Biochemist: The target is a DUF2935 domain-containing protein from Macrococcus.

Target sequence: MNNWLDTNHSFELNPFNRLILYKIYHILEKLDPLNVEMHRLHQKIVRDGLDSQNHILLEELALEYEKIPSHVTEFVEAVIRMYVHMTKSYTALTKSEIEVLKDHPYFSFLGFNLNEETDYELYAFFYLQEMHHYEGKIDLSLFSTLSKKPLGIKAYQLMLDVYEYHKINTYLSFEVLCKILK

Starting binder: SEPEAKYIKIRLVRMANKFRERYGVNPAEEALVEGALQQALRMLAEGLYTEDELMSFLRKALQAIKRARQ

In silico complex, binder last:
Amino acid sequence: MNNWLDTNHSFELNPFNRLILYKIYHILEKLDPLNVEMHRLHQKIVRDGLDSQNHILLEELALEYEKIPSHVTEFVEAVIRMYVHMTKSYTALTKSEIEVLKDHPYFSFLGFNLNEETDYELYAFFYLQEMHHYEGKIDLSLFSTLSKKPLGIKAYQLMLDVYEYHKINTYLSFEVLCKILK
Amino acid sequence: SEPEAKYIKIRLVRMANKFRERYGVNPAEEALVEGALQQALRMLAEGLYTEDELMSFLRKALQAIKRARQ
Repeated sequence: MNNWLDTNHSFELNPFNRLILYKIYHILEKLDPLNVEMHRLHQKIVRDGLDSQNHILLEELALEYEKIPSHVTEFVEAVIRMYVHMTKSYTALTKSEIEVLKDHPYFSFLGFNLNEETDYELYAFFYLQEMHHYEGKIDLSLFSTLSKKPLGIKAYQLMLDVYEYHKINTYLSFEVLCKILK
Repeated sequence: SEPEAKYIKIRLVRMANKFRERYGVNPAEEALVEGALQQALRMLAEGLYTEDELMSFLRKALQAIKRARQ
């Protein structure tokens, strides 16, 4: 496996970018005491033109600051919209119909696998819990528990494939809900 | 709070997963990565550390694992 940082190794900084980065690292040294040694190291690299070491400037940025791809956010939002629609549709079912569906493992939104689908889970949490989208319109009680096994992306996609044919309806019928949860 | 703790947990797991994806890990390194992650999660559960402190701990541990393969 290639170490992409090593294969792109040294890069040059023009004098303007060098000045900007130096000033930013100098500010960070004063405002971010947990990482002061790193900020001082970065300052030396940019100030003294140690360009063979520029790869060090990129190491800490790669892990936690990567963007979440648009296909992930779009998928998460599509799954959530489907569950909001299903939740609304549950209110129109008879007592016997709800009794059939309520114990189904896919009945409520469970989120995504924390270890294998981490970007999906992060975005779902942000979207629902931080931004409060659909507050009161989707049951999040099981989403917040650590003991439930989420369905996984493939299972959600199969549900979405059925749902997309029926999403124009104000309420999903019992028969449609059975097909989505199948 | 419980929602805040869950968010921090997701961020910690994400950092470990990004490390595994970017650098690849052999079985010995995987044990170290998992150990560092579990330590950060124990620290989270103690409630004595800020989000920044937890993220910094895990980041430094992972960077040390990467440097050790030199």

Structural biologist: All structures here are computer models, and the effects on binding are predicted from them, not measured.

Biochemist: The first variant is Lys60Phe. In the binder's third helix, Lys60 hydrogen-bonds to the backbone of target Leu34. What happens?

Structural biologist: Predicted binding is essentially unchanged. Phe60 finds no lasting partner, while binder Arg59 gains packing against target Glu64. The hydrogen bond seems dispensable, but Lys60 stays.

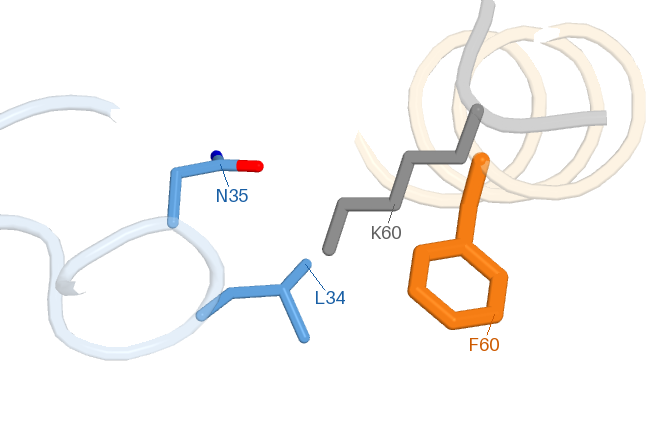
Lys60Phe near target Leu34 and Asn35, with the old side chain gray, the new one orange and target residues blue. The close-ups each come from a single predicted structure, whose polar contacts are dashed; the text goes by what most predictions agree on, which may be fewer bonds.

Biochemist: What about Arg11Lys, in the first helix, where the arginine forms a salt bridge with target Glu64?

Structural biologist: Predicted binding stays about level, so Arg11 remains. The lysine loses the bridge and only grazes target Leu122, suggesting that this charge pair contributes little.

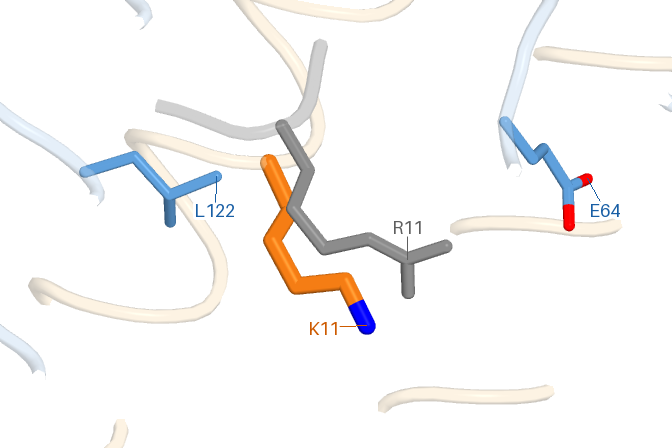
Arg11Lys with target Glu64 and Leu122.

Biochemist: And Val13Met/Asn17Thr? Binder Val13 rests against target Leu114, and Asn17 hydrogen-bonds to Thr118 and the backbone of Asn115.

Structural biologist: This variant is expected to be a weaker binder, and the model cannot place it reliably. Threonine may be too short for the amide's bonds, or methionine too long for its spot; their effects cannot be separated.

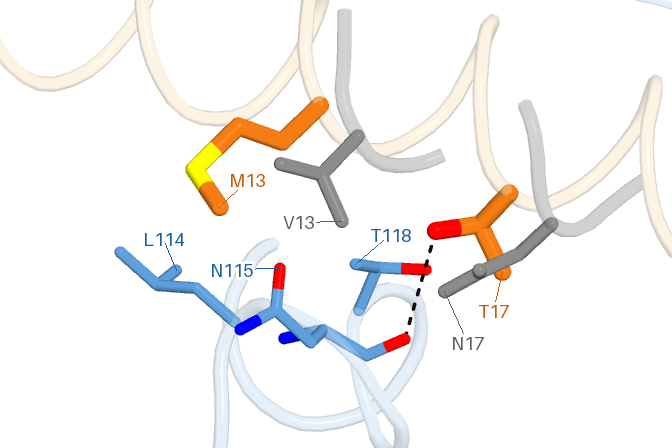
Val13Met/Asn17Thr with target Leu114, Asn115 and Thr118.

Biochemist: Next is Ile10Val/Lys60Leu. Binder Ile10 sits among target Leu114, Glu121, Leu122 and Phe125, and Lys60 has its bond to Leu34.

Structural biologist: Predicted binding is reduced, with no dependable docked arrangement. Since position 60 tolerates phenylalanine, I suspect the smaller side chain at 10, though this pair cannot establish that.

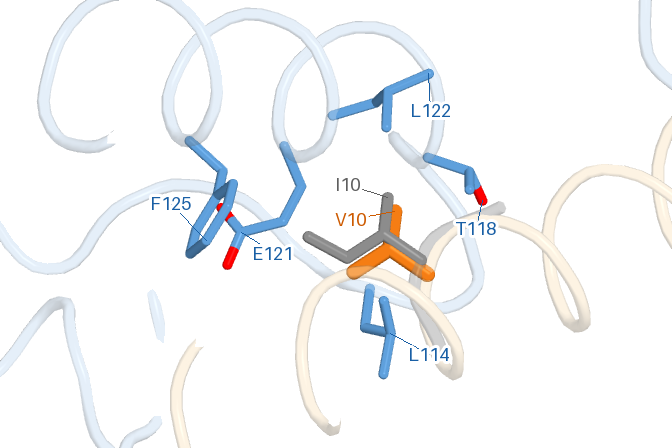
The Ile10Val replacement with target Leu114, Glu121, Leu122 and Phe125.

Biochemist: How does Arg22Lys fare? Late in the first helix, Arg22 touches target Ala62 and pairs with Glu66.

Structural biologist: Predicted binding is improved, and this becomes the working design. Lys22 gives up those contacts and lies against target Leu5. Its flexible hydrocarbon stem may suit that leucine, and binder Lys18 already offers Glu66 a positive partner.

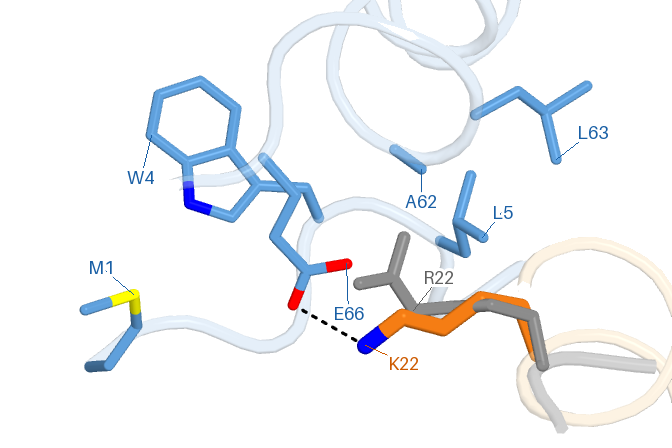
Arg22Lys with target Leu5, Ala62 and Glu66.

Biochemist: What does Ile10Val do alone, in that largely hydrophobic patch from target Leu114 to Phe125?

Structural biologist: It lowers predicted binding. Valine still meets Leu114, Glu121 and Leu122 but no longer reaches Phe125. Isoleucine's extra carbon probably fills the space beside that ring, so Ile10 stays.

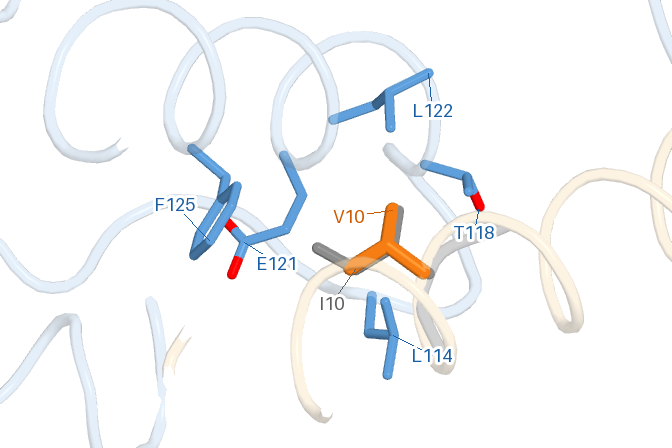
Ile10Val with target Leu114, Glu121, Leu122 and Phe125.

Biochemist: Take Lys18Tyr/Ser56Thr. Binder Lys18 lies against target Leu63 and forms salt bridges with Glu66 and Asp119, while Ser56, in the third helix, hydrogen-bonds to Asn35.

Structural biologist: A weaker binder is expected. Tyr18 touches Leu63 and Glu66 and hydrogen-bonds to Asp119, but brings no charge to those acids. Thr56 merely brushes Leu34 and Asn35. Either the lost salt bridges or the lost serine bond could be responsible.

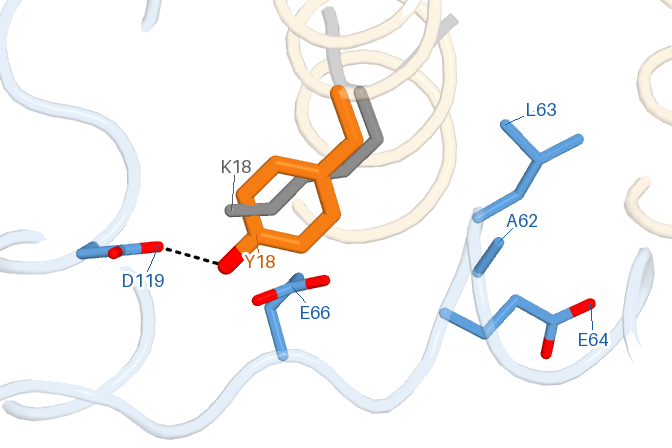
The Lys18Tyr replacement with target Leu63, Glu66 and Asp119.

Biochemist: And Tyr7Phe, where the binder's ring leans on target Leu122 and Phe125?

Structural biologist: There is no appreciable change in predicted binding. Phenylalanine keeps both contacts, so the hydroxyl appears unnecessary. The working design retains Tyr7.

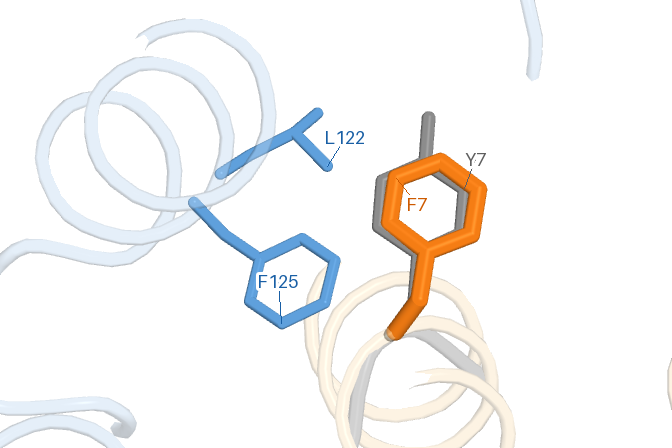
Tyr7Phe with target Leu122 and Phe125.

Biochemist: What about Lys18Pro, at the lysine that touches target Leu63 and bridges Glu66 and Asp119?

Structural biologist: Predicted binding is sharply reduced, and the binder's placement becomes uncertain. Proline removes the charge, as tyrosine does, and also lacks the backbone hydrogen a helix needs, so it probably distorts the main binding helix too.

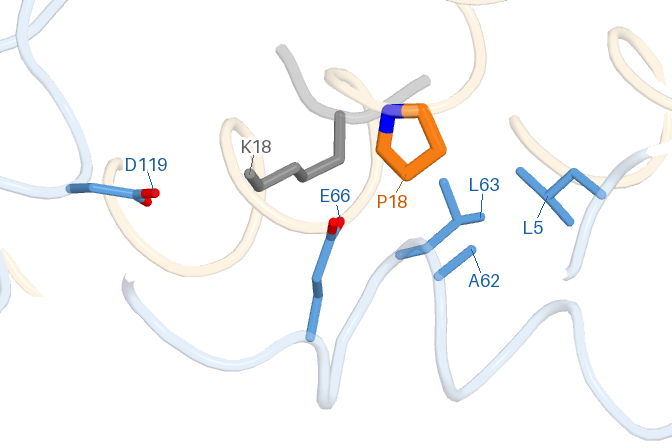
Lys18Pro overlaid on the working design's pose, with target Leu63, Glu66 and Asp119.

Biochemist: Does Tyr7His alter things, given the tyrosine's contacts with target Leu122 and Phe125?

Structural biologist: Predicted binding holds about steady, and Tyr7 stays. Histidine keeps Phe125 but loses Leu122, while binder Tyr23 picks up target Trp4. Position 7 seems to accept different rings.

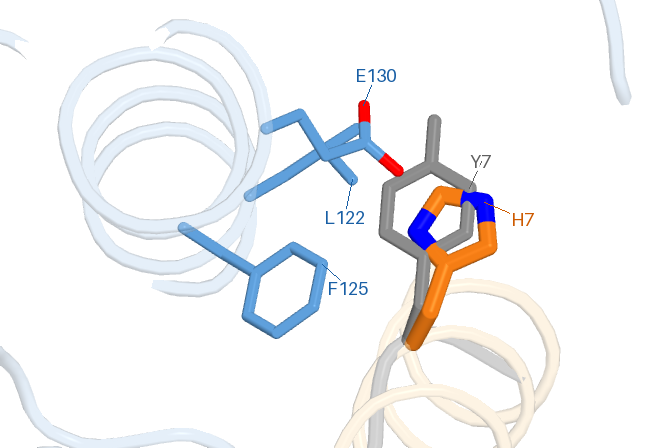
Tyr7His with target Leu122, Phe125 and Glu130.

Biochemist: Now Asn17Leu/Lys22Val. Binder Asn17 bonds to target Thr118 and the Asn115 backbone, and Lys22 touches Leu5.

Structural biologist: This is expected to be a much weaker binder, with no trustworthy model of the complex. Leucine cannot make the amide's hydrogen bonds, and valine is short and less comfortable in a helix. Both could contribute.

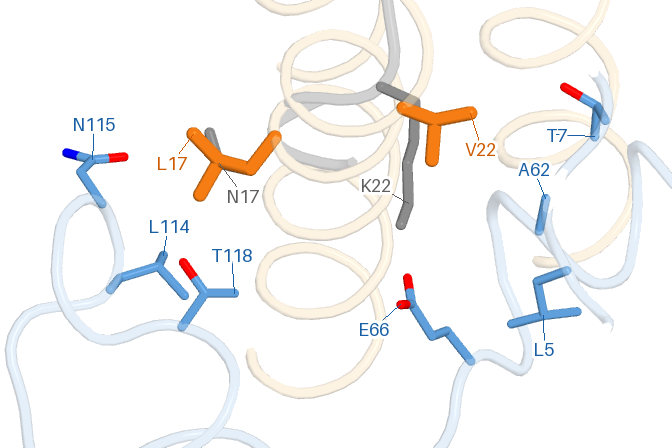
Asn17Leu/Lys22Val with target Leu5, Asn115 and Thr118.

Biochemist: How about Lys60Arg, at the binder's hydrogen bond to the backbone of target Leu34?

Structural biologist: Predicted binding is reduced. Arginine preserves that bond, but neighboring Arg59 loses its hydrogen bond to target Asn35 and touches target Glu60. Disturbing that neighbor may be the cost, although the contacts don't fully explain why phenylalanine is tolerated and arginine isn't.

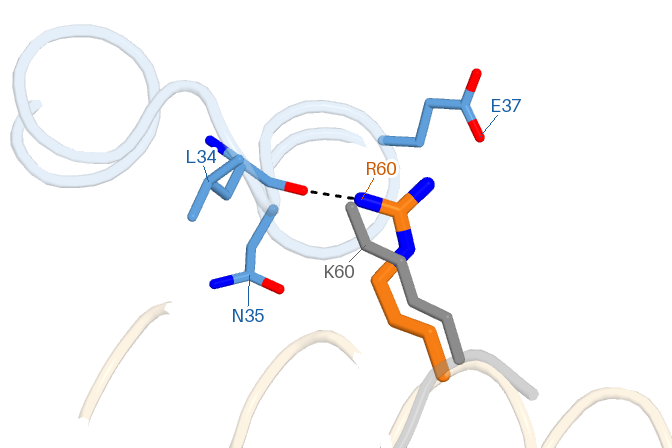
Lys60Arg with target Leu34, Asn35 and Glu37.

Biochemist: Then Lys6Tyr, early in the first helix. Lys6 forms a salt bridge with target Glu121, touches Phe125 and Leu146, and hydrogen-bonds to the Phe143 backbone.

Structural biologist: Predicted binding is greatly improved, making this the working design. Tyr6 hydrogen-bonds to Glu121 and nestles against it, Phe125, Phe143 and Ser144; binder Pro3 also gains contact with target Gln129. The ring probably fills this aromatic corner better than lysine, while its hydroxyl still gives the acid a partner.

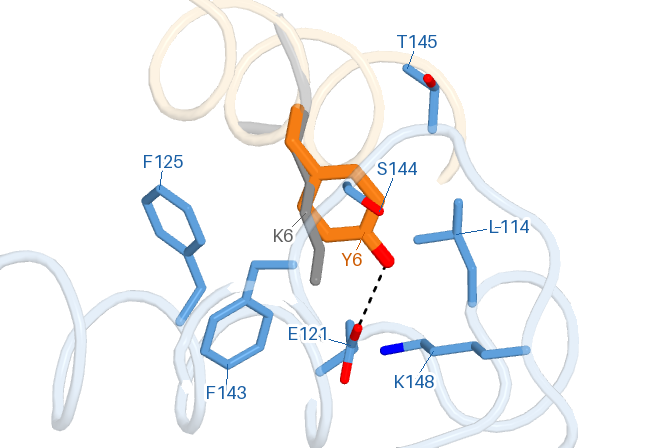
Lys6Tyr with target Glu121, Phe125, Phe143 and Ser144.

Biochemist: What of Phe19Thr/Arg59Lys? Binder Phe19 contacts target Leu63, and Arg59 hydrogen-bonds to Asn35 and pairs with Glu64.

Structural biologist: Predicted binding falls steeply, and the model settles on no reliable arrangement. Threonine removes a large hydrophobic surface, and lysine may not span both of arginine's partners. I cannot assign the loss to either alone.

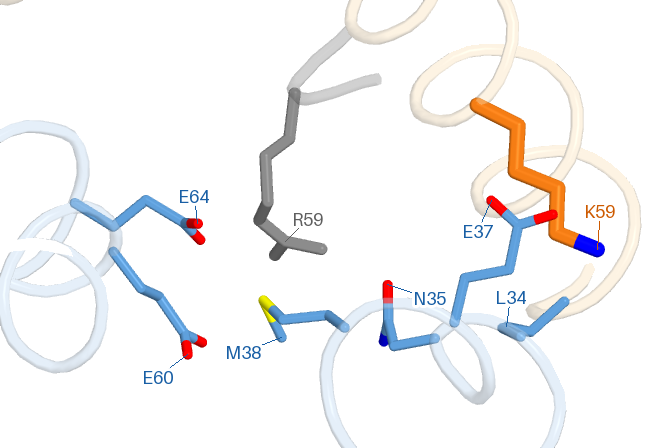
The Arg59Lys replacement overlaid on the working design's pose, with target Asn35, Glu60 and Glu64.

Biochemist: And Leu48Lys/Glu51Met? Binder Leu48 is in a loop and Glu51 in the third helix, neither in regular contact with the target.

Structural biologist: A stronger binder is expected, and both replacements enter the working design. Neither new residue engages the target, but binder Arg11 gains a hydrogen bond to the Glu64 backbone and contact with Leu122. The effect may be indirect, through the binder's fold or its more positive charge facing an acidic site; the contacts leave the cause open.

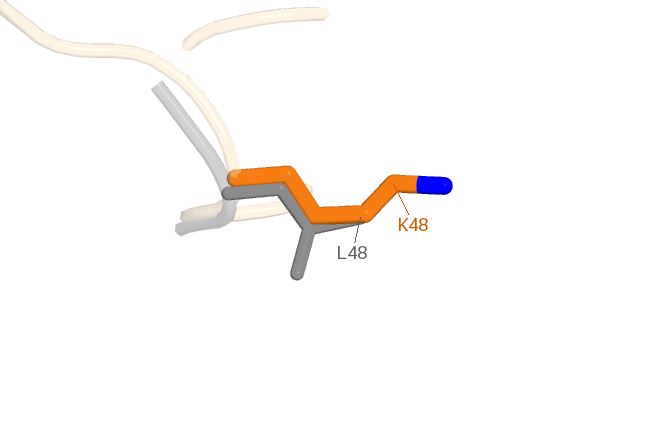
Leu48Lys, with no target residue close enough to be drawn.

Biochemist: What happens with Asn17Tyr/Phe19His? Binder Asn17 has its bonds to target Asn115 and Thr118, and Phe19 now only skims Leu63.

Structural biologist: Predicted binding is greatly reduced, and how the variant docks is unclear. Tyrosine may be too bulky for the asparagine's niche, and polar histidine may upset the binder's own packing. The pair does not reveal which matters more.

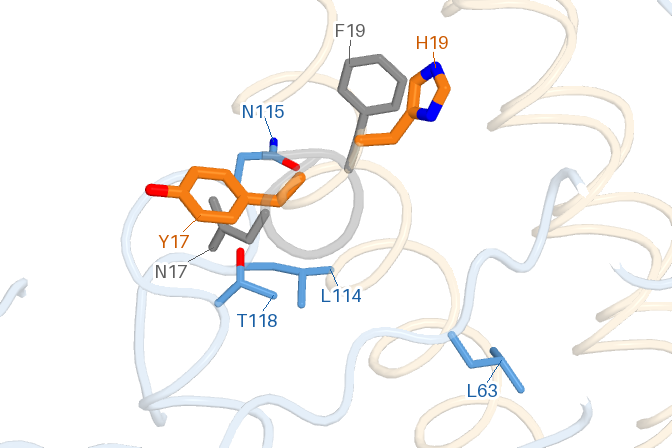
Asn17Tyr/Phe19His with target Leu63, Asn115 and Thr118.

Biochemist: Which design is best overall?

Structural biologist: The one carrying Lys6Tyr/Arg22Lys/Leu48Lys/Glu51Met. It is expected to be a much stronger binder than the starting design, and its interface is modelled with confidence.

Final binder: SEPEAYYIKIRLVRMANKFREKYGVNPAEEALVEGALQQALRMLAEGKYTMDELMSFLRKALQAIKRARQ

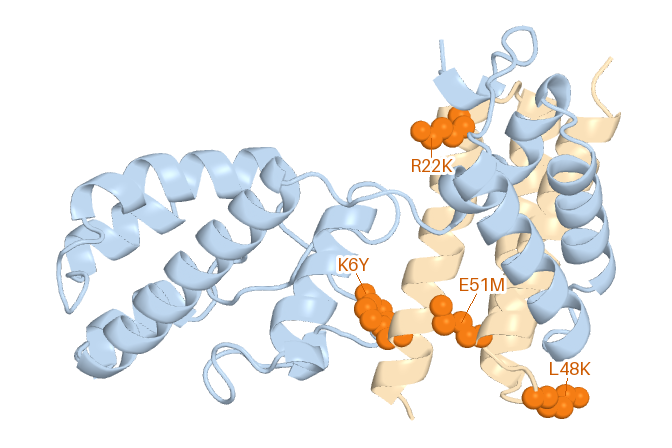
The final complex, with the target pale blue, the binder pale orange and side chains that differ from the start as orange spheres.

Biochemist: So what does this target want from a binder?

Structural biologist: The predictions favor a first helix that begins by covering the hydrophobic patch around target Leu114, Leu122, Phe125 and Phe143. That means tyrosine at binder position 6, which also bonds to Glu121, isoleucine at 10, and a ring at 7, where tyrosine, phenylalanine and histidine all serve.

Farther along, the modelled interface turns polar. Binder Arg14 and Lys18 supply positive charge to target Asp119, Lys18 also pairs with Glu66, and Asn17 bonds to Asn115 and Thr118. Lysine is preferred to arginine at 22. From the third helix, Ser56 and Arg59 engage target Asn35, with Arg59 also bridging to Glu64. Lys48 and Met51 are favored together, away from the interface.

The predictions argue against valine at 10, proline at 18 and arginine at 60. Every variant replacing Asn17, Phe19, Ser56 or Arg59 also loses predicted binding, so keeping them is prudent, though each is changed only alongside another residue.